Biochemist: Which surface does this minibinder cover on its target, an aspartyl-phosphate phosphatase of the Spo0E family from Bacillaceae?

The target: MIKTSKSILFKKYNEQIECLRSEMIRTARVLGLNHPKVLYYSREIDRRHNDLIRLKEDGITGLDG

The starting binder: SLLEYLRDRARGASSPEQLYFLSDEFLSVLKQVGPDDKEADRVLKEFEKRADDLVKTMDLSEEEKETVKSIRKILKKIAARIEYIAEEAAANN

In silico complex, binder last:
């Protein structure tokens, strides 16, 4: 867990995205695409993707933080 | 609604990677849920426009150009899925 923190975080965020997407689809099938929970899941997915983007940027262009 | 959210996110997408991610989500929704075909088509048009705008307005790397090609492949799948949904709706009416 602590051996390669960026690699662990990258995997964690990807796993969270996959889980959230599965839950979003399941919820949409049961409650409909217009249900607020579906939108909630989509927003959570976006947050994790933003985290992935920041993690990649930290590793690609030299670390600023 | 989710489709309106996706449309708005596509309009604001600042990179090929972000638009690719959104395109993949859009395809997943269409394949597994089957929303209204006319609403989905309007959203597809926004994705297509944004992909074209990114190519026209940005100095894309080779990797980003490949990502745009991948986006266009996904958008073709989305278009085909929308037509399938429309045909199903017509057959049921």
């Amino acid at each position: 867990m602590i051996k390669t923190s960026k690699s662990i975080l990258f995997k964690k965020y990807n796993e969270q995205i996959e889980c959230l997407r599965s839950e979003m689809i399941r919820t949409a099938r049961v409650l409909g695409l217009n249900h607020p929970k579906v939108l909630y899941y989509s927003r959570e997915i976006d947050r994790r993707h933003n985290d992935l983007i920041r993690l990649k940027e930290d590793g690609i262009t030299g670390l600023d933080g | 609604s989710l489709l309106e959210y996706l449309r708005d996110r596509a309009r604001g997408a600042s990179s090929p990677e972000q638009l690719y991610f959104l395109s993949d989500e859009f395809l997943s929704v269409l394949k597994q849920v089957g929303p209204d075909d006319k609403e989905a088509d309007r959203v597809l048009k926004e994705f297509e426009k944004r992909a074209d705008d990114l190519v026209k307005t940005m100095d894309l790397s080779e990797e980003e150009k490949e990502t745009v090609k991948s986006i266009r492949k996904i958008l073709k799948k989305i278009a085909a899925r929308i037509e399938y949904i429309a045909e199903e709706a017509a057959a049921n009416n």

Structural biologist: A mostly helical face. The target's M24, I25, A28, V38 and loop residue L33 form a hydrophobic patch, while R21, D46 and K56 supply charges. The binder lies across it mainly with its first two helices. All structures and outcomes here are computed predictions, and none is measured.

Biochemist: What happens with the first candidate, Y5W/E25S?

Structural biologist: It comes out far behind the start in the prediction. The binder's Y5, in helix 1, rests against target L39, S42 and R43, and its E25, in helix 2, touches target M24 and hydrogen-bonds to S42. With a bulkier ring and a short serine, no reliable complex emerges. Either swap could be responsible.

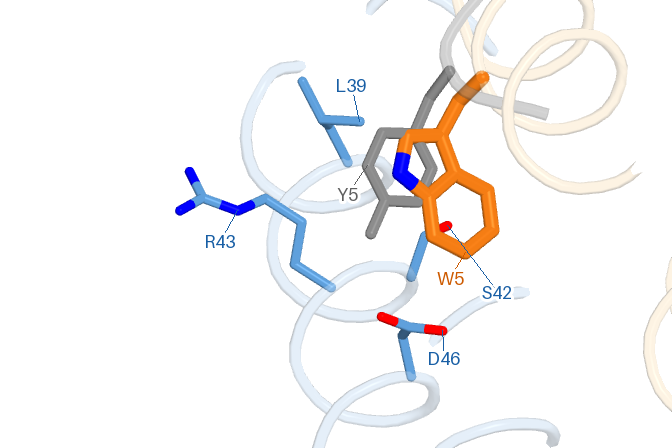
Y5W beside target L39, S42, R43 and D46, with the old side chain gray, the new one orange and target residues blue. Throughout, dashed lines are the polar contacts of just the one model drawn; some don't hold up in repeat predictions, and the text doesn't count them.

Biochemist: And R9T?

Structural biologist: That is predicted to impair binding severely. R9 reaches from helix 1 to form a salt bridge with target D46. Threonine is short and neutral, so it presumably cannot keep that link, and the binder's placement becomes uncertain.

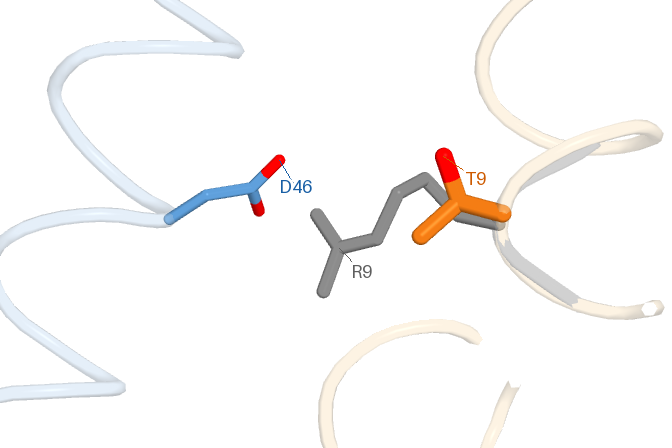
R9T near target D46, overlaid on the earlier design's pose.

Biochemist: What about Y5R?

Structural biologist: It comes out ahead in the prediction and becomes the running best. Arginine gives up tyrosine's contact with target L39 but stays against S42 and R43, adding a hydrogen bond to S42 and a salt bridge to D46. That acid now pairs with both R5 and R9 of the binder, a likely source of the gain.

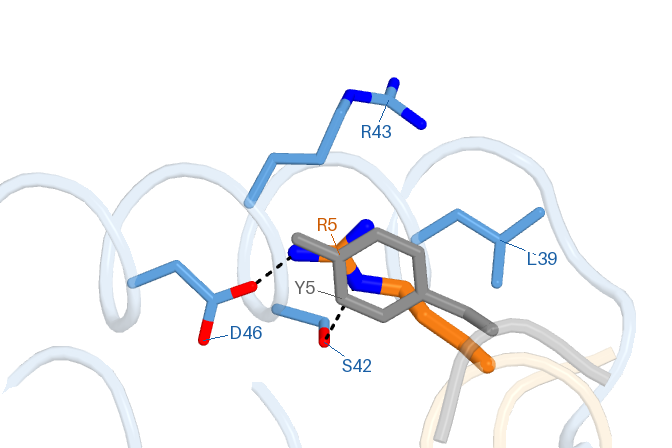
Y5R with target L39, S42, R43 and D46.

Biochemist: How does Q18T/F21L fare?

Structural biologist: The prediction puts it behind. In helix 2, F21 lies against target I17, I45 and H49, whereas leucine meets H49 and I53. Position 18 only grazes the target either way. Other contacts shift too: binder E25 loses a salt bridge to target R21, and binder R5 sits near the like-charged target R43. The smaller leucine may fit less well, but the swaps aren't separated.

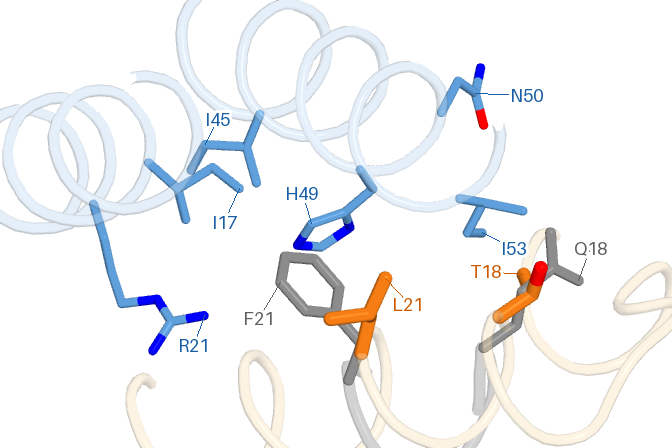
Q18T/F21L with target I17, R21, I45, H49, N50 and I53.

Biochemist: What does E25I/P35V do?

Structural biologist: It is predicted to improve binding, so both swaps join Y5R in the running best. Binder position 25 trades its salt bridge with target R21 and contact with M24 for packing against R21. Loop position 35 touches target L33 before and after. Elsewhere, binder L3 reaches target L33, S28 hydrogen-bonds to target R21, and R5 to the backbone of target S42. The helices may settle more snugly, though neither swap can take sole credit.

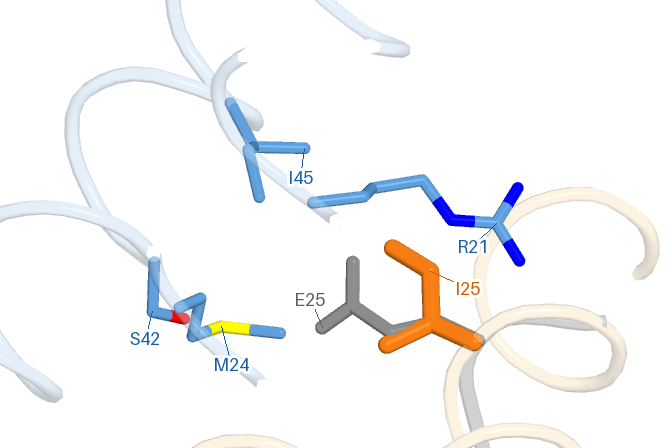
E25I among target R21, M24, S42 and I45.

Biochemist: And S1Q/R9S?

Structural biologist: This candidate falls far behind in the prediction, without a dependable bound arrangement. The binder's terminal S1 only brushes target L33, N34 and L39, while serine at 9 cannot form the salt bridge to D46. Given R9T, I suspect the latter.

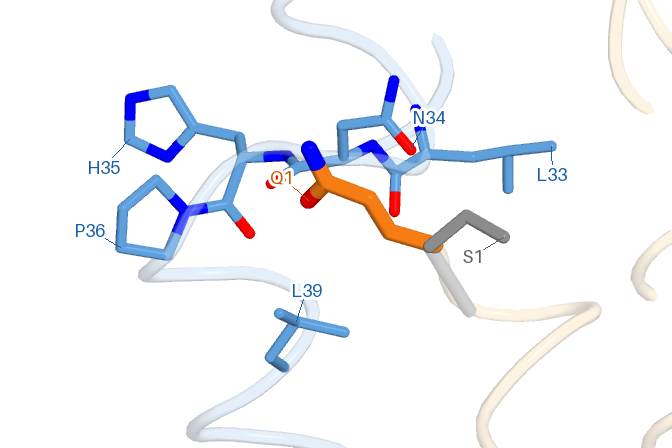
S1Q on the earlier design's pose, near target L33, N34 and L39.

Biochemist: What about R5Y/A86M?

Structural biologist: Predicted binding is greatly impaired. Tyrosine regains target L39 but offers D46 a hydrogen bond in place of a salt bridge. Binder L2 also loses its contact with target M24 and its backbone hydrogen bond to L33. Position 86, in helix 4, has no persistent target contact in either form, so suspicion falls on R5Y.

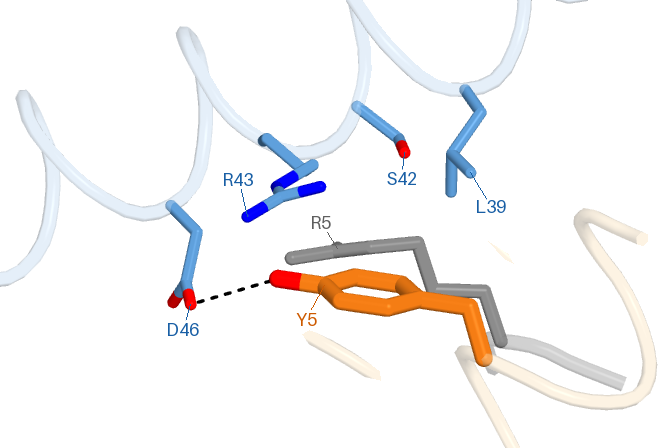
R5Y alongside target L39, S42, R43 and D46.

Biochemist: How does E17L compare?

Structural biologist: It comes out ahead in the prediction and is carried into the running best. This helix 2 position exchanges a salt bridge with target K56 for packing against I53 and K56. Binder Q18 now meets I53 too, and F21 shifts from target I17 and I45 to L52 and I53. Lysine has a long nonpolar stem, and covering it along with I53 may be worth more than an exposed charge pair.

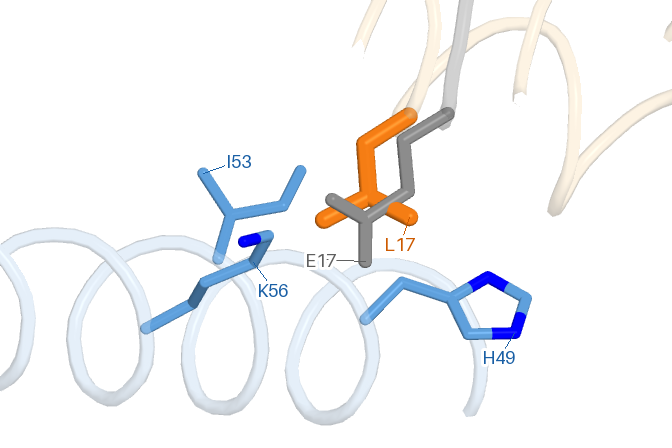
E17L with target H49, I53 and K56.

Biochemist: And R9L/E63Q?

Structural biologist: Together they are predicted to impair binding heavily. They remove the charges that pair binder R9 with target D46 and binder E63, in helix 4, with target K56. No trustworthy placement remains, as with the earlier swaps at 9, although E63Q could contribute.

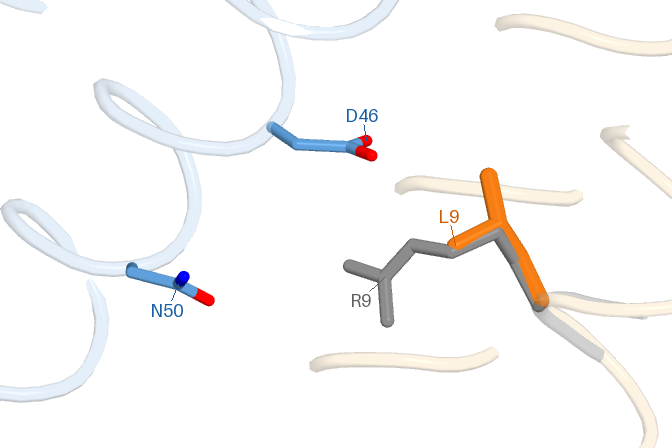
R9L superimposed on the earlier design's pose, with target D46 and N50.

Biochemist: What happens with S28D?

Structural biologist: It lands far behind in the prediction. S28, in helix 2, hydrogen-bonds to target R21. Aspartate might seem a natural partner for arginine, yet the complex becomes uncertain. Perhaps a carboxylate fits poorly a turn away from the binder's own D24, but the contacts don't settle it.

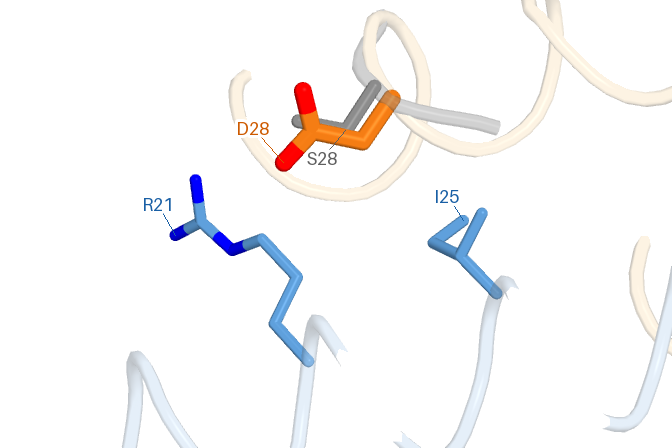
S28D near target R21 and I25, laid over the earlier design's pose.

Biochemist: What about R5Y alone?

Structural biologist: The prediction places it far behind the running best, so A86M isn't needed for such a drop. Again the salt bridge to target D46 becomes a hydrogen bond. Binder L2 loses its backbone bond to target L33, and binder I25 leaves target R21. Arginine at 5 appears to help seat both helices.

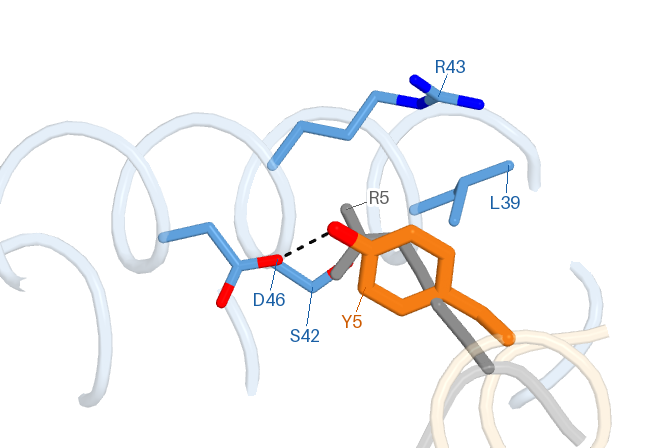
R5Y facing target L39, S42, R43 and D46.

Biochemist: And E63D?

Structural biologist: It comes out about level in the prediction, and the running best keeps E63. The shorter aspartate loses the salt bridge to target K56 and finds no lasting replacement, which suggests that this bridge contributes little.

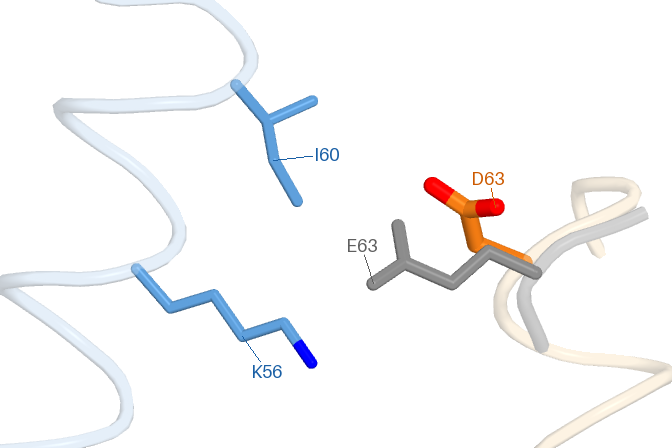
E63D with target K56 and I60.

Biochemist: How does F21N do?

Structural biologist: It is predicted to impair binding sharply. The phenylalanine ring covers target H49, L52 and I53. Small, polar asparagine is probably a poor match for that largely nonpolar surface, and the binder no longer has a well-defined position.

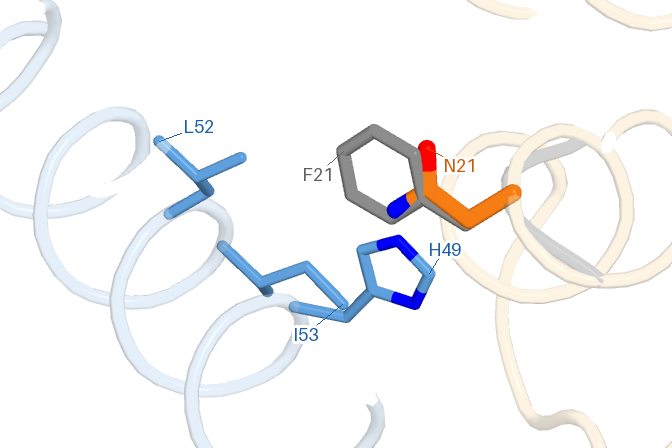
F21N on the earlier design's pose, beside target H49, L52 and I53.

Biochemist: What about Q18N?

Structural biologist: That comes out far behind in the prediction, with no convincing complex. Q18 leans on target I53, and asparagine keeps the amide but is a carbon shorter. Lost reach may matter, though this contact hardly explains so large an effect.

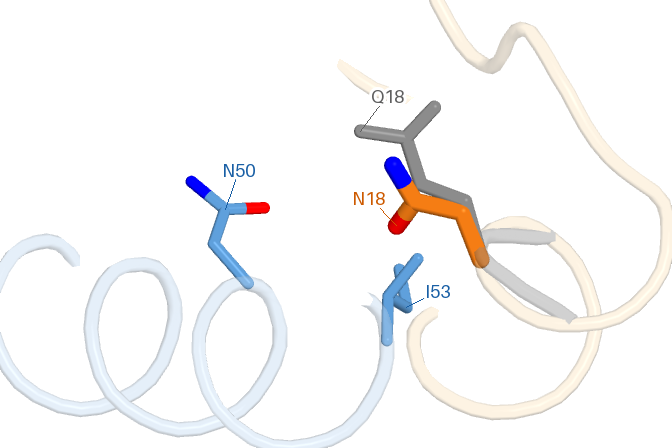
Q18N overlaid on the earlier design's pose, with target N50 and I53.

Biochemist: And S28M?

Structural biologist: It trails the running best in the prediction. Methionine lies against target R21 and I25 but gives up serine's hydrogen bond to R21. Meanwhile binder L3 loses target L33, and binder I25 loses R21. Taken with S28D, this suggests the site suits a small, neutral hydrogen-bonding group.

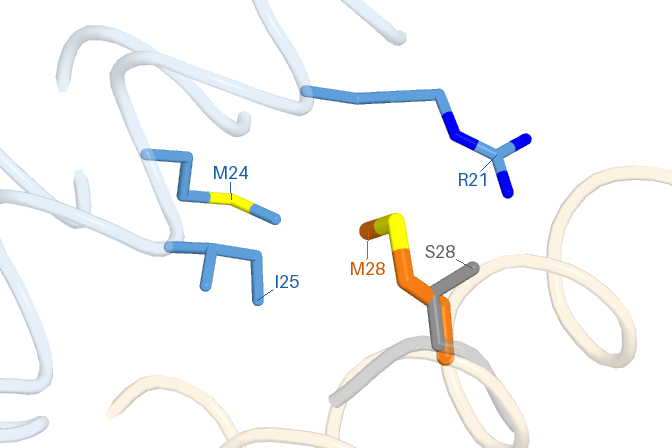
S28M among target R21, M24 and I25.

Biochemist: What does R5K do?

Structural biologist: Predicted binding is badly impaired, and the binder cannot be placed reliably. Lysine keeps the charge but lacks arginine's flat, branched guanidinium group. That shape may be what lets R5 engage target S42 and D46 at once.

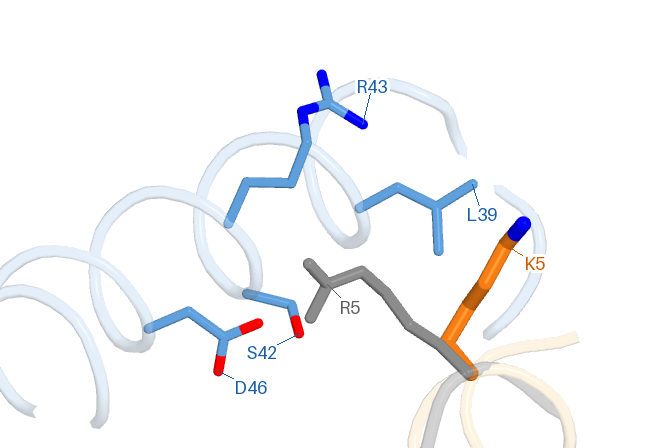
R5K on the earlier design's pose, near target L39, S42, R43 and D46.

Biochemist: How about R9H/E63R?

Structural biologist: The pair ends up far behind in the prediction, with the binding arrangement unresolved. Histidine is shorter than arginine and mostly neutral, a poor partner for target D46, while arginine at 63 could repel target K56. Since E63D loses its bridge at little cost, position 9 is the likelier cause.

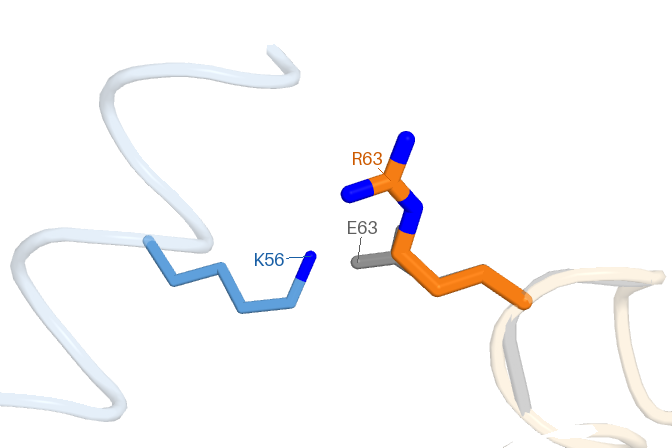
E63R near target K56, superimposed on the earlier design's pose.

Biochemist: And F21Y/Q32N?

Structural biologist: This candidate is predicted to impair binding greatly and yields no credible placement. Tyrosine adds a hydroxyl where F21 meets target H49, L52 and I53. Asparagine shortens Q32, in helix 2, which touches target I25 and makes a backbone hydrogen bond with R29. A crowded hydroxyl or lost reach could each be to blame.

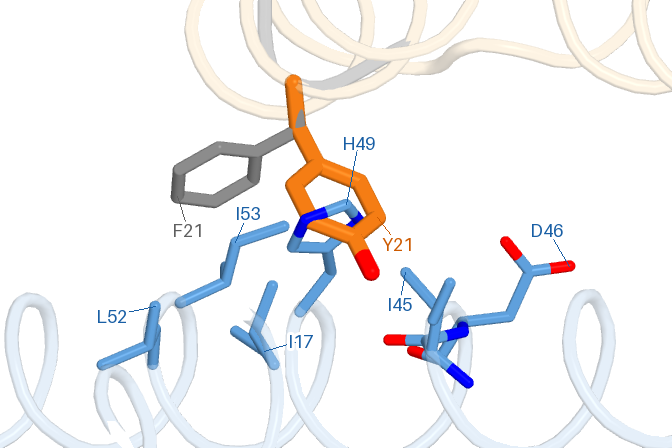
F21Y laid over the earlier design's pose, with target I17, I45, D46, H49, L52 and I53.

Biochemist: What happens with V33A?

Structural biologist: It drops far behind in the prediction. The binder's V33, in a loop, nestles against target A28 and L33, whereas alanine merely skims R29. Binder L3 also loses target L33. Valine's branches seem necessary to fill this hydrophobic corner.

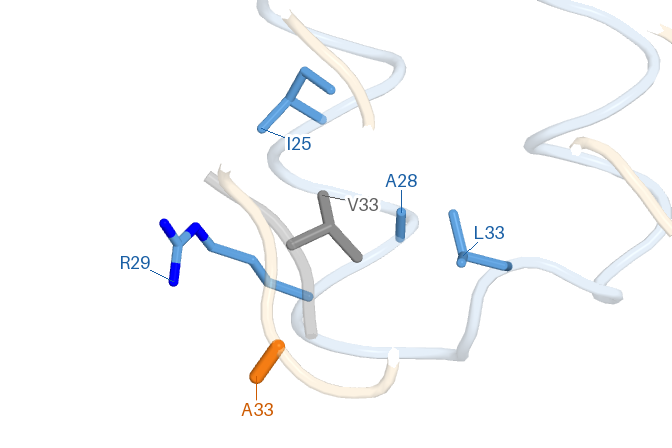
V33A with target I25, A28, R29 and L33.

Biochemist: Which candidate is best overall?

Structural biologist: The one carrying Y5R/E17L/E25I/P35V. It comes out far ahead of the start in the prediction, with a confidently modelled interface.

Its sequence: SLLERLRDRARGASSPLQLYFLSDIFLSVLKQVGVDDKEADRVLKEFEKRADDLVKTMDLSEEEKETVKSIRKILKKIAARIEYIAEEAAANN

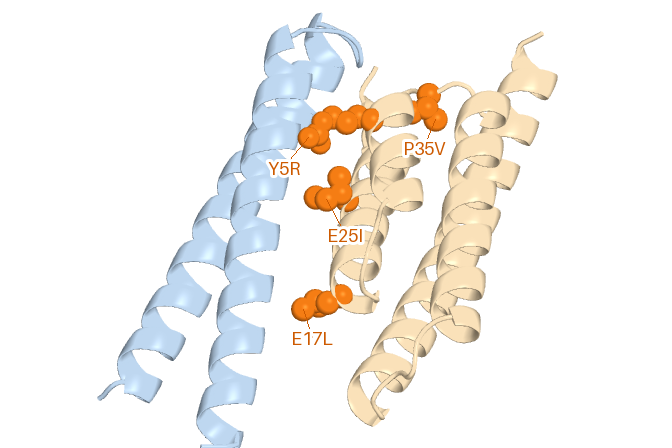
The whole final complex, with the target pale blue, the binder pale orange and side chains that differ from the start as orange spheres.

Biochemist: So what does this target want from a binder?

Structural biologist: The predictions favor arginines at binder positions 5 and 9, converging on target D46. On helix 2, they favor leucine at 17, glutamine at 18 and phenylalanine at 21 over the target's H49 to K56 stretch. Target R21 is held by a salt bridge from binder D24, a hydrogen bond from S28 and packing from binder I25, which also reaches target I45 and H49. The binder's L2, L3, Q32 and V33 cover the hydrophobic patch around target I25 and L33.

The predictions argue against tyrosine or lysine at 5, replacing arginine at 9, shrinking 18, 21 or 33, and acid or bulk at 28. Salt bridges to target K56 look dispensable, so the favored design pairs charges at D46 and offers nonpolar packing around I53 and K56.